Designing a nanobody against a mycobacterial phosphopantetheinyl transferase

The target was a Mycobacterium protein of the 4'-phosphopantetheinyl transferase superfamily. Its site was largely helical, with an aromatic surface formed by Phe53, Tyr60, Phe64, Phe73 and the loop residue Trp70, and with charged residues such as Glu57 nearby.

Target sequence: MVGRSGAVRSVGIDAEPHDVLPNGVLDAISLPAERAELSRSMPAGLHWDRILFCAKEATYKAWFPLTERWLGFEDAHITFDADASGMTGRFRSRILIDPSALSGPPLTTLSGRWSVERGLVLTAIVL

Starting nanobody: QVQLQESGGGLVQPGGSLRLSCAASGTIENKARLGWYRQAPGKERELVASINILDSAAYAESVEGRFTISRDNVKNTLYLQMNSLKPEDTAMYYCRDGDTNSWGQGTQVTVSS

This is the structural model for those sequences.
């Protein structure tokens, strides 16, 4: 694979077991709107609580090197799309606080991909 | 509001180690993130390390591989193990409860020969 030389600004990757989050964790890491969206709109048979957590972690990992500022779980609103397989897709992380970076354009929205394979959830953001 | 009290700072030679503690007045088990910041003279306060509710940690590039954040949910205490200390690590160190935006009093770390 030939990457764009000098083009990658940041990367955030997370891998999680594909299983429910422990009791109480979803409420601690999600917005009410995210919980409503997951229960209403997403393919059955996946642990969307874990996928959301995985996407939030990828978001923080992409965010922190560019800002060196705290990003709480409540500071990003994540929305998901699934492709036809229902086992992969995209997500968008809308930043809800000051999106300014130390250099370069602000981080208003970060785009990523998610997948579920072989008992793992993977999320990745490349900026 | 949760009260935070840091300890474990001190004077240490380059290459040395210190372990900072942050005792919380309330439970930390259900906090979404906890963290350590530092502030050197004349500089802004910067995030050094954070740990989330599933014990996954993130570090500033300048300390990665040398510092380790951890917590003890029974003692309601957050730790920062600092190894291979450098003069650039000299700062006042603060802990933070990200859910309530609470700060501790700070503990001074000075790395000097």
């Amino acid at each position: 694979m030939v990457g764009r030389s000098g083009a990658v600004r940041s990367v955030g990757i997370d891998a999680e077991p594909h299983d429910v989050l422990p009791n109480g964790v979803l409420d601690a890491i999600s917005l009410p709107a995210e919980r409503a969206e997951l229960s209403r709109s997403m393919p059955a048979g996946l642990h969307w609580d874990r996928i959301l957590f995985c996407a939030k972690e990828a978001t923080y990992k992409a965010w922190f090197p560019l800002t060196e500022r705290w990003l709480g779980f409540e500071d990003a609103h994540i929305t998901f799309d699934a492709d036809a397989s229902g086992m992969t897709g995209r997500f968008r992380s809308r930043i809800l606080i000051d999106p300014s970076a130390l250099s370069g354009p602000p981080l208003t929205t970060l785009s990523g991909r998610w997948s579920v394979e072989r008992g793992l959830v993977l999320t990745a953001i490349v900026l | 509001q949760v009260q935070l009290q840091e300890s474990g700072g001190g004077l240490v030679q380059p290459g040395g180690s210190l372990r900072l503690s942050c005792a919380a007045s309330g439970t930390i088990e259900n906090k979404a993130r906890l963290g350590w910041y530092r502030q050197a003279p004349g500089k802004e306060r910067e995030l050094v390390a954070s740990i989330n509710i599933l014990d996954s940690a993130a570090y500033a590039e300048s300390v990665e591989g040398r510092f380790t954040i951890s917590r003890d949910n029974v003692k309601n205490t957050l730790y920062l193990q600092m190894n291979s200390l450098k003069p650039e690590d000299t700062a006042m160190y603060y802990c933070r409860d990200g859910d309530t935006n609470s700060w501790g009093q700070g503990t001074q770390v000075t790395v000097s020969s």

Residues were numbered sequentially along each chain, without an antibody numbering scheme. All structures and binding effects described here were computed, and none was measured. Each design was built on the best design so far, initially the starting nanobody.

The first design put valine in place of the binder's Leu54, a CDR2 residue resting on the target's Pro22, Val25 and Phe53. Predicted binding strength was lower than for the starting nanobody. No reliable binding arrangement emerged, and the shorter valine probably could not span this hydrophobic patch.

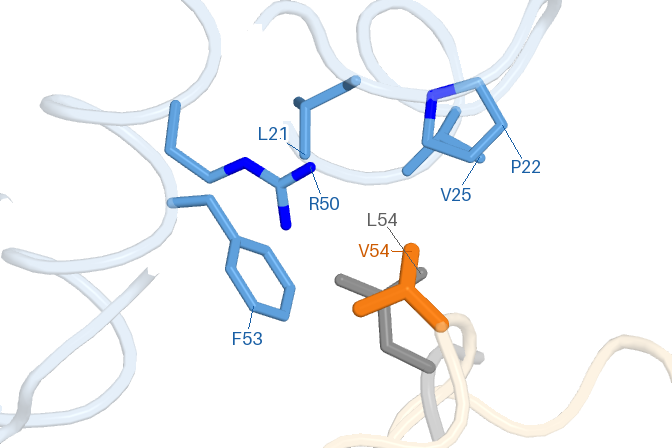
Valine in place of Leu54 near the target's Pro22, Val25 and Phe53, with the old side chain gray, the new one orange and target residues blue. Here and below, any dashes link polar atoms that lie close in one sampled model; the text goes by what most predictions agree on, which may be fewer bonds.

Next came leucine in place of Tyr59, a CDR2 residue that only grazed the target's Phe64. The computed effect on binding was roughly neutral, and the change was not kept. Leucine made no lasting target contact, suggesting that the tyrosine ring had contributed little.

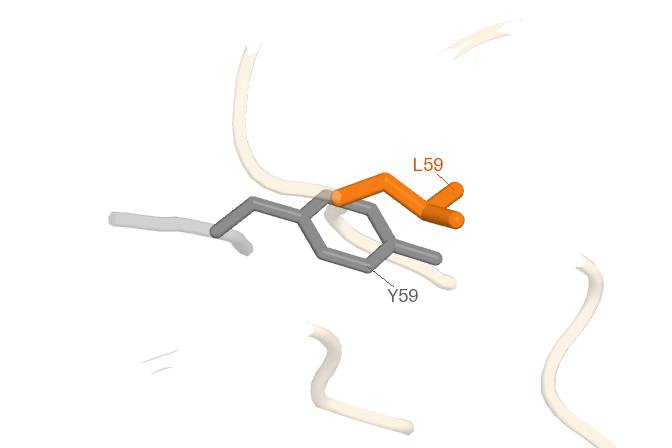
Leucine in place of Tyr59, with no target residue close enough to be drawn.

In CDR3, leucine was tried in place of Gly98, which brushed the target's Trp70. Computationally, this binder compared very unfavorably with the best design so far. Its position on the target became uncertain. Glycine has no side chain and permits unusual backbone angles, so leucine may have crowded the interface or strained the loop.

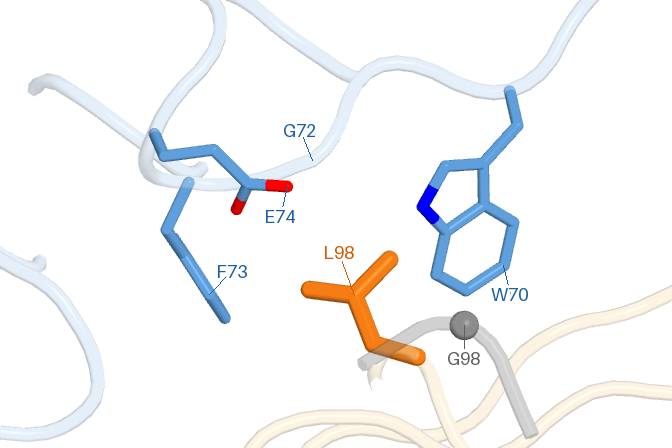
Leucine in place of Gly98, with the target's Trp70, Gly72, Phe73 and Glu74.

The following design had tyrosine in place of Leu34, a CDR1 residue in marginal contact with the target's Trp70. Its predicted binding resembled that of the best design so far, and leucine stayed. The ring touched Trp70 just as lightly, so extra bulk apparently added nothing.

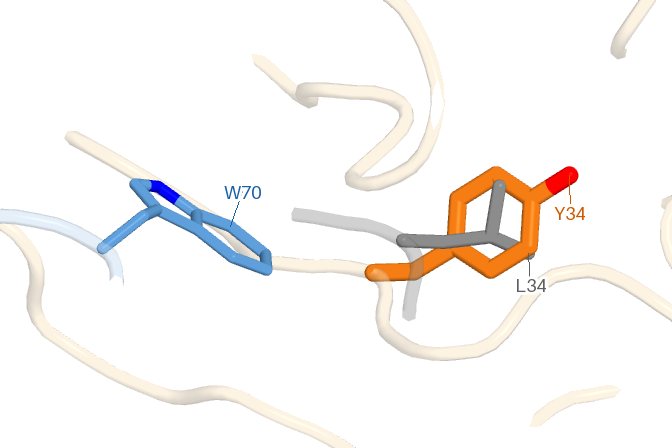
Tyrosine in place of Leu34, with the target's Trp70.

Two CDR2 changes then came together: proline in place of Leu54, which lay on the target's Pro22, Val25 and Phe53, and aspartate in place of Tyr59, at the edge of its Phe64. Against the best design so far, the variant was predicted to bind much more weakly. It had no dependable placement. Proline restricts the backbone and aspartate adds charge, but their effects could not be separated.

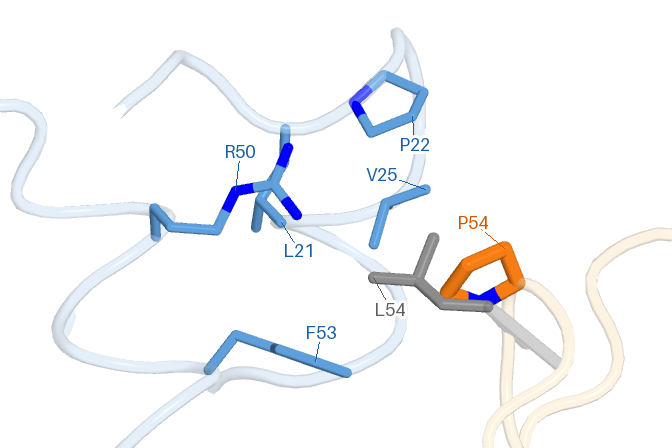
Proline in place of Leu54, laid onto the earlier design's pose, with the target's Pro22, Val25 and Phe53.

Aspartate in place of Tyr59 was also paired with arginine in place of Ser50, a CDR2 residue hydrogen-bonded to the target's Tyr60. In the model, this nanobody bound far less readily, and no convincing complex formed. Arginine may have been too long for the serine's space, although the aspartate could also have been responsible.

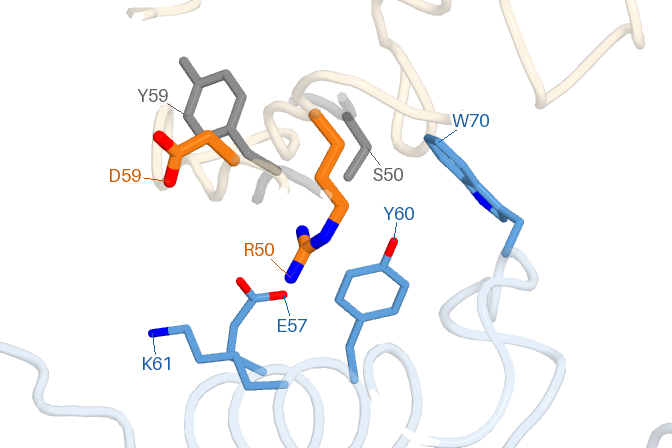
Arginine in place of Ser50 and aspartate in place of Tyr59, with the target's Glu57, Tyr60, Lys61 and Trp70.

Another pair was leucine in place of Ala58 in CDR2 and tyrosine in place of Gly98. The old residues lightly touched the target's Tyr60 and Trp70, respectively. Predicted binding strength fell far below that of the best design so far, and the arrangement was unresolved. The earlier result at position 98 made tyrosine the likelier cause, without proving it.

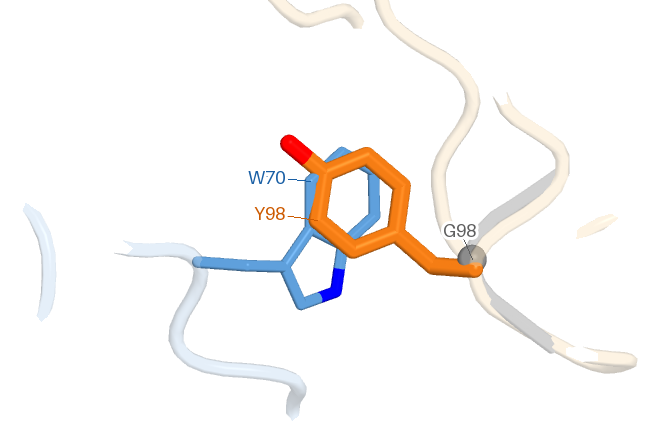
Tyrosine in place of Gly98, laid onto the earlier design's pose, with the target's Trp70.

Aspartate was then put in place of the binder's Leu34, on the fringe of the target's Trp70. The computed effect was unfavorable for binding, with no trustworthy placement. This position usually points into a nanobody's core, so a charge there may have disturbed the fold where the largely nonpolar tyrosine had not.

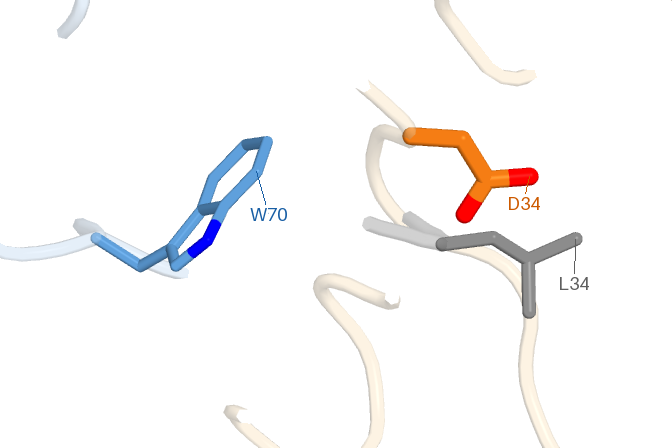
Aspartate in place of Leu34, with the target's Trp70.

The next design carried tryptophan in place of Leu54, over the target's Pro22, Val25 and Phe53. Computationally, it bound less well than the best design so far. Its contacts could not be assigned reliably. Tryptophan's double ring was perhaps too large for the patch, just as valine had seemed too small.

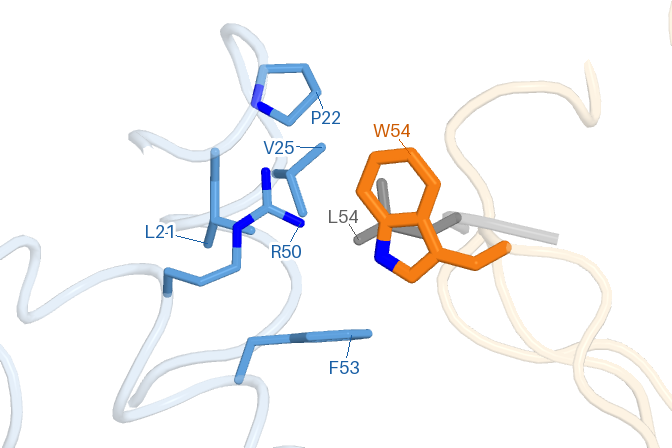
Tryptophan in place of Leu54, with the target's Leu21, Pro22, Val25, Arg50 and Phe53.

Tyrosine in place of Asn52, a CDR2 residue hydrogen-bonded to the target's Glu57, was combined with histidine in place of Gly98, beside its Trp70. Predicted binding trailed far behind that of the best design so far. The nanobody found no clear position. Losing the asparagine's hydrogen bond, losing the glycine, or both could have accounted for this.

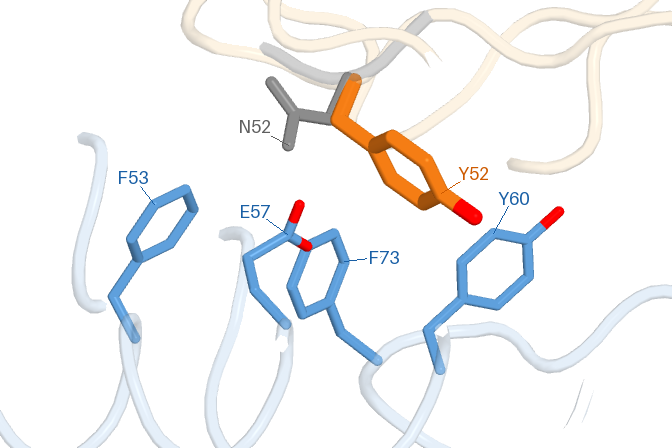
Tyrosine in place of Asn52, laid onto the earlier design's pose, with the target's Phe53, Glu57, Tyr60 and Phe73.

Asparagine in place of Ser50 then altered the binder's hydrogen-bond partner for the target's Tyr60. This variant was expected to bind much more weakly than the best design so far, and its placement was doubtful. Asparagine can also form hydrogen bonds, so serine's small size and exact geometry probably mattered.

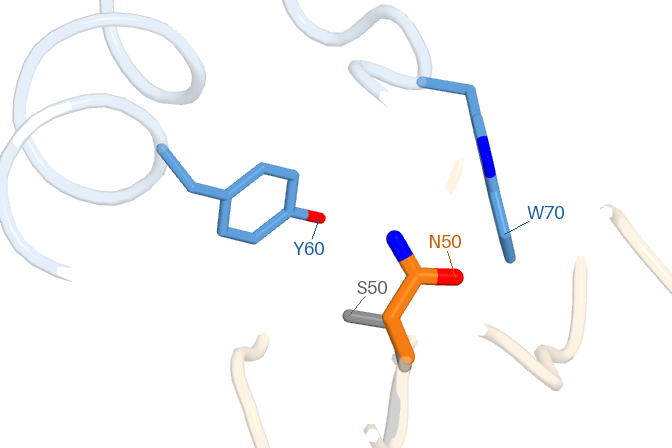
Asparagine in place of Ser50, with the target's Tyr60 and Trp70.

Tryptophan was next put in place of Gly98, at the rim of the target's Trp70. The modelled nanobody bound far less readily and had no well-defined position. Every replacement tried here had been bulky and had accompanied a large predicted loss, consistent with a need for glycine's smallness or flexibility.

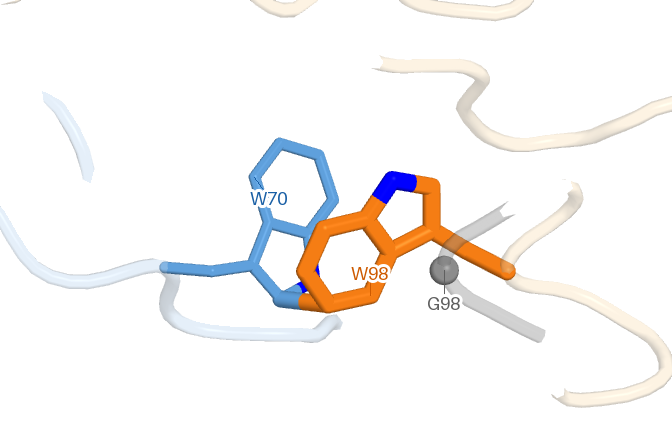
Tryptophan in place of Gly98, with the target's Trp70.

Another design had phenylalanine in place of Leu54, the residue covering the target's Pro22, Val25 and Phe53. Predicted binding strength was higher, and this became the best design so far. The ring kept Pro22 and Phe53, gave up Val25, and reached the target's Leu21 and Arg50. The binder's Asn52 and Ile53 also gained packing against the target's Glu57 and Phe53, respectively, although the binder's Glu61 came near the like-charged target Glu68. A single flat ring seemed to fill a space that suited neither valine nor tryptophan.

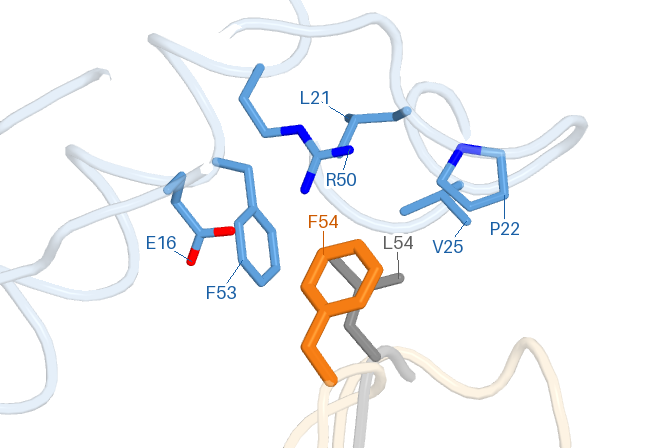
Phenylalanine in place of Leu54, with the target's Glu16, Leu21, Pro22, Val25, Arg50 and Phe53.

With Phe54 carried forward, isoleucine was put in place of Ala58, which scarcely reached the target's Tyr60. The computed effect was strongly favorable for binding, making this the best design so far. Isoleucine lay against the target's Tyr60, Lys61 and Phe64. It probably filled a gap left by alanine, meeting two aromatic rings and the hydrocarbon part of the lysine.

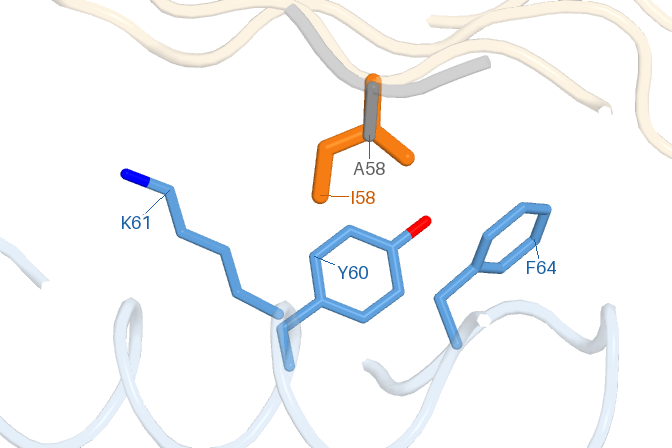
Isoleucine in place of Ala58, with the target's Tyr60, Lys61 and Phe64.

The design with Phe54 and Ile58 then received aspartate in place of Gly35, a CDR1 residue just touching the target's Trp70. Computationally, it bound far less favorably than the best design so far. Aspartate pressed against Trp70, while the binder's Ser50 lost its hydrogen bond to the target's Tyr60. The new contact likely came at the cost of burying a charge and displacing neighbors.

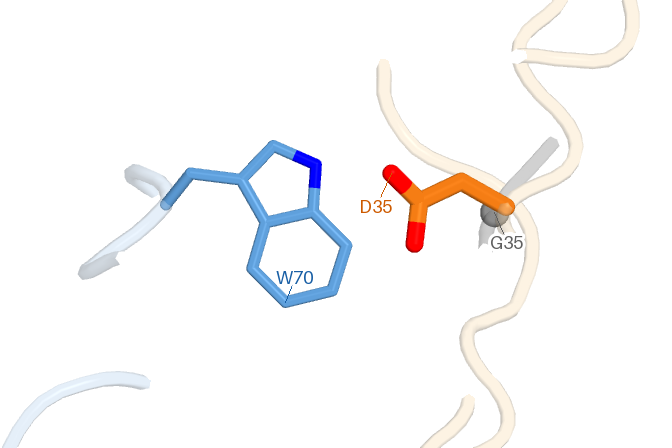
Aspartate in place of Gly35, with the target's Trp70.

Also in CDR1, histidine went in place of Arg33, which formed a salt bridge with the target's Glu57 and lay against its Tyr60, Trp70 and Phe73. Predicted binding fell well short of that of the best design so far, with no credible arrangement. Histidine, shorter and mostly uncharged, probably could not both reach the glutamate and cover the rings.

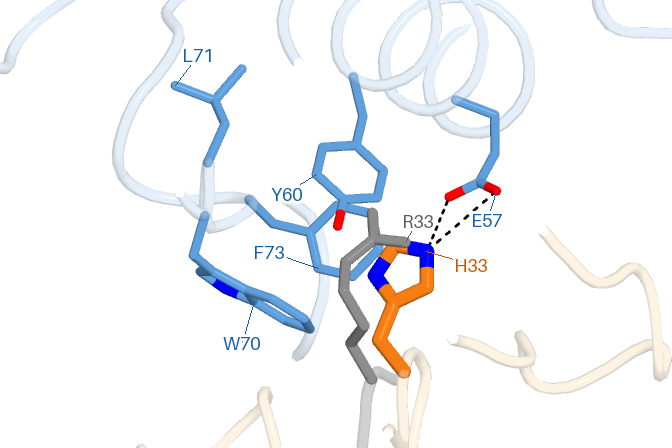
Histidine in place of Arg33, with the target's Glu57, Tyr60, Trp70, Leu71 and Phe73.

Histidine was also tried in place of Ser50, which at this stage hydrogen-bonded to the target's Tyr60 and rested on its Trp70. Against the best design so far, the variant was predicted to bind much more weakly. Its placement was uncertain. Like asparagine and arginine, histidine is larger than serine, which again suggested a cramped space.

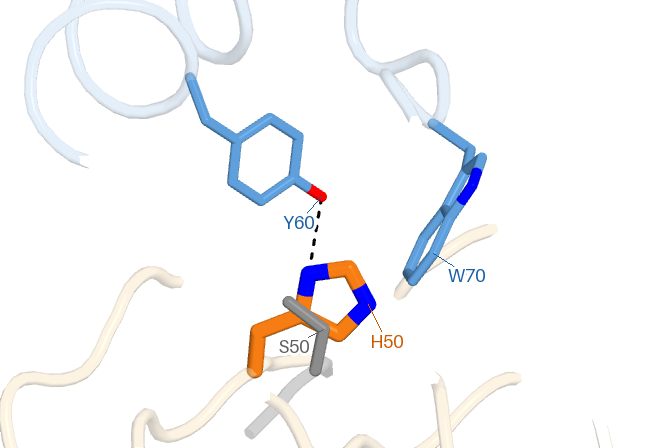
Histidine in place of Ser50, with the target's Tyr60 and Trp70.

A further design combined methionine in place of Leu34, which grazed the target's Trp70, with leucine in place of Ile58, which lay against its Tyr60, Lys61 and Phe64. The nanobody was predicted to bind more readily, and both changes were kept. Each new residue had the same partners as its predecessor, so the contacts did not explain the gain, and neither change could be credited alone. Leucine's fit here did suggest that Tyr98 had caused the earlier loss when those two were paired.

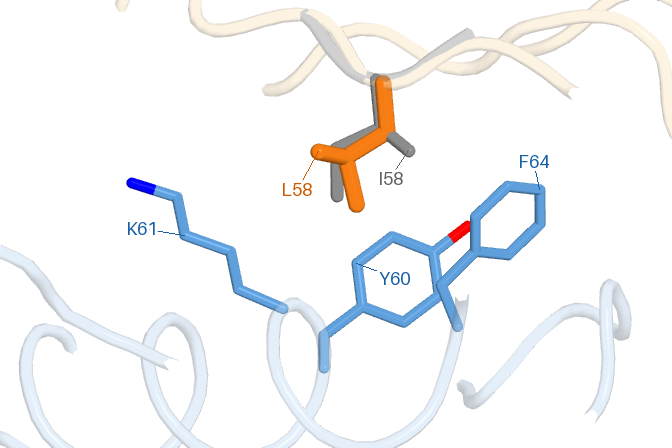
Leucine in place of Ile58, with the target's Tyr60, Lys61 and Phe64.

This last design, carrying Met34, Phe54 and Leu58, was the best overall. It had a confidently modelled interface and was predicted to bind far better than the starting nanobody.

Final nanobody: QVQLQESGGGLVQPGGSLRLSCAASGTIENKARMGWYRQAPGKERELVASINIFDSALYAESVEGRFTISRDNVKNTLYLQMNSLKPEDTAMYYCRDGDTNSWGQGTQVTVSS

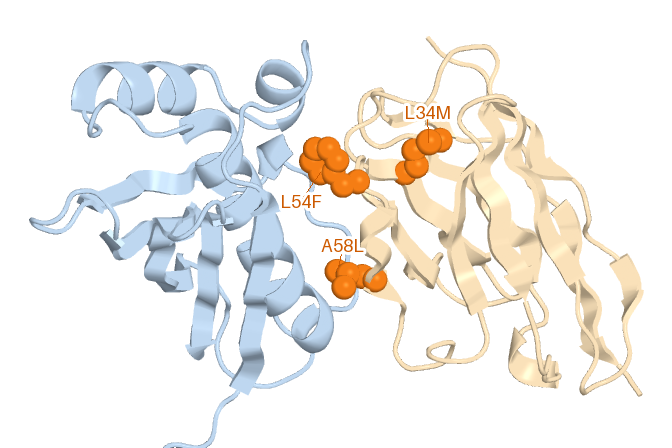
The whole final complex, with the target pale blue, the binder pale orange and the side chains that differ from the start as orange spheres.

The predictions favored a binder that covered the target's aromatic surface around a few polar anchors. The binder's Arg33 supplied a long, positive side chain for the target's Glu57, Asn52 hydrogen-bonded to that same glutamate, and the small Ser50 bonded to the target's Tyr60. The binder's Tyr37, Leu47 and Arg96 packed around the target's Trp70, and Ala32 met its Phe73, though these were never varied.

The clearest predicted gains came from hydrophobic side chains of suitable size in CDR2: phenylalanine at 54, against the target's Leu21, Pro22, Arg50 and Phe53, and leucine or isoleucine at 58, against its Tyr60, Lys61 and Phe64. Binder position 34 accepted large uncharged residues, and position 59 tolerated leucine. The predictions favored keeping Arg33, Gly35 and Gly98, and avoiding valine or tryptophan at 54, larger residues at 50, bulk at 98, and aspartate at 34 or 35.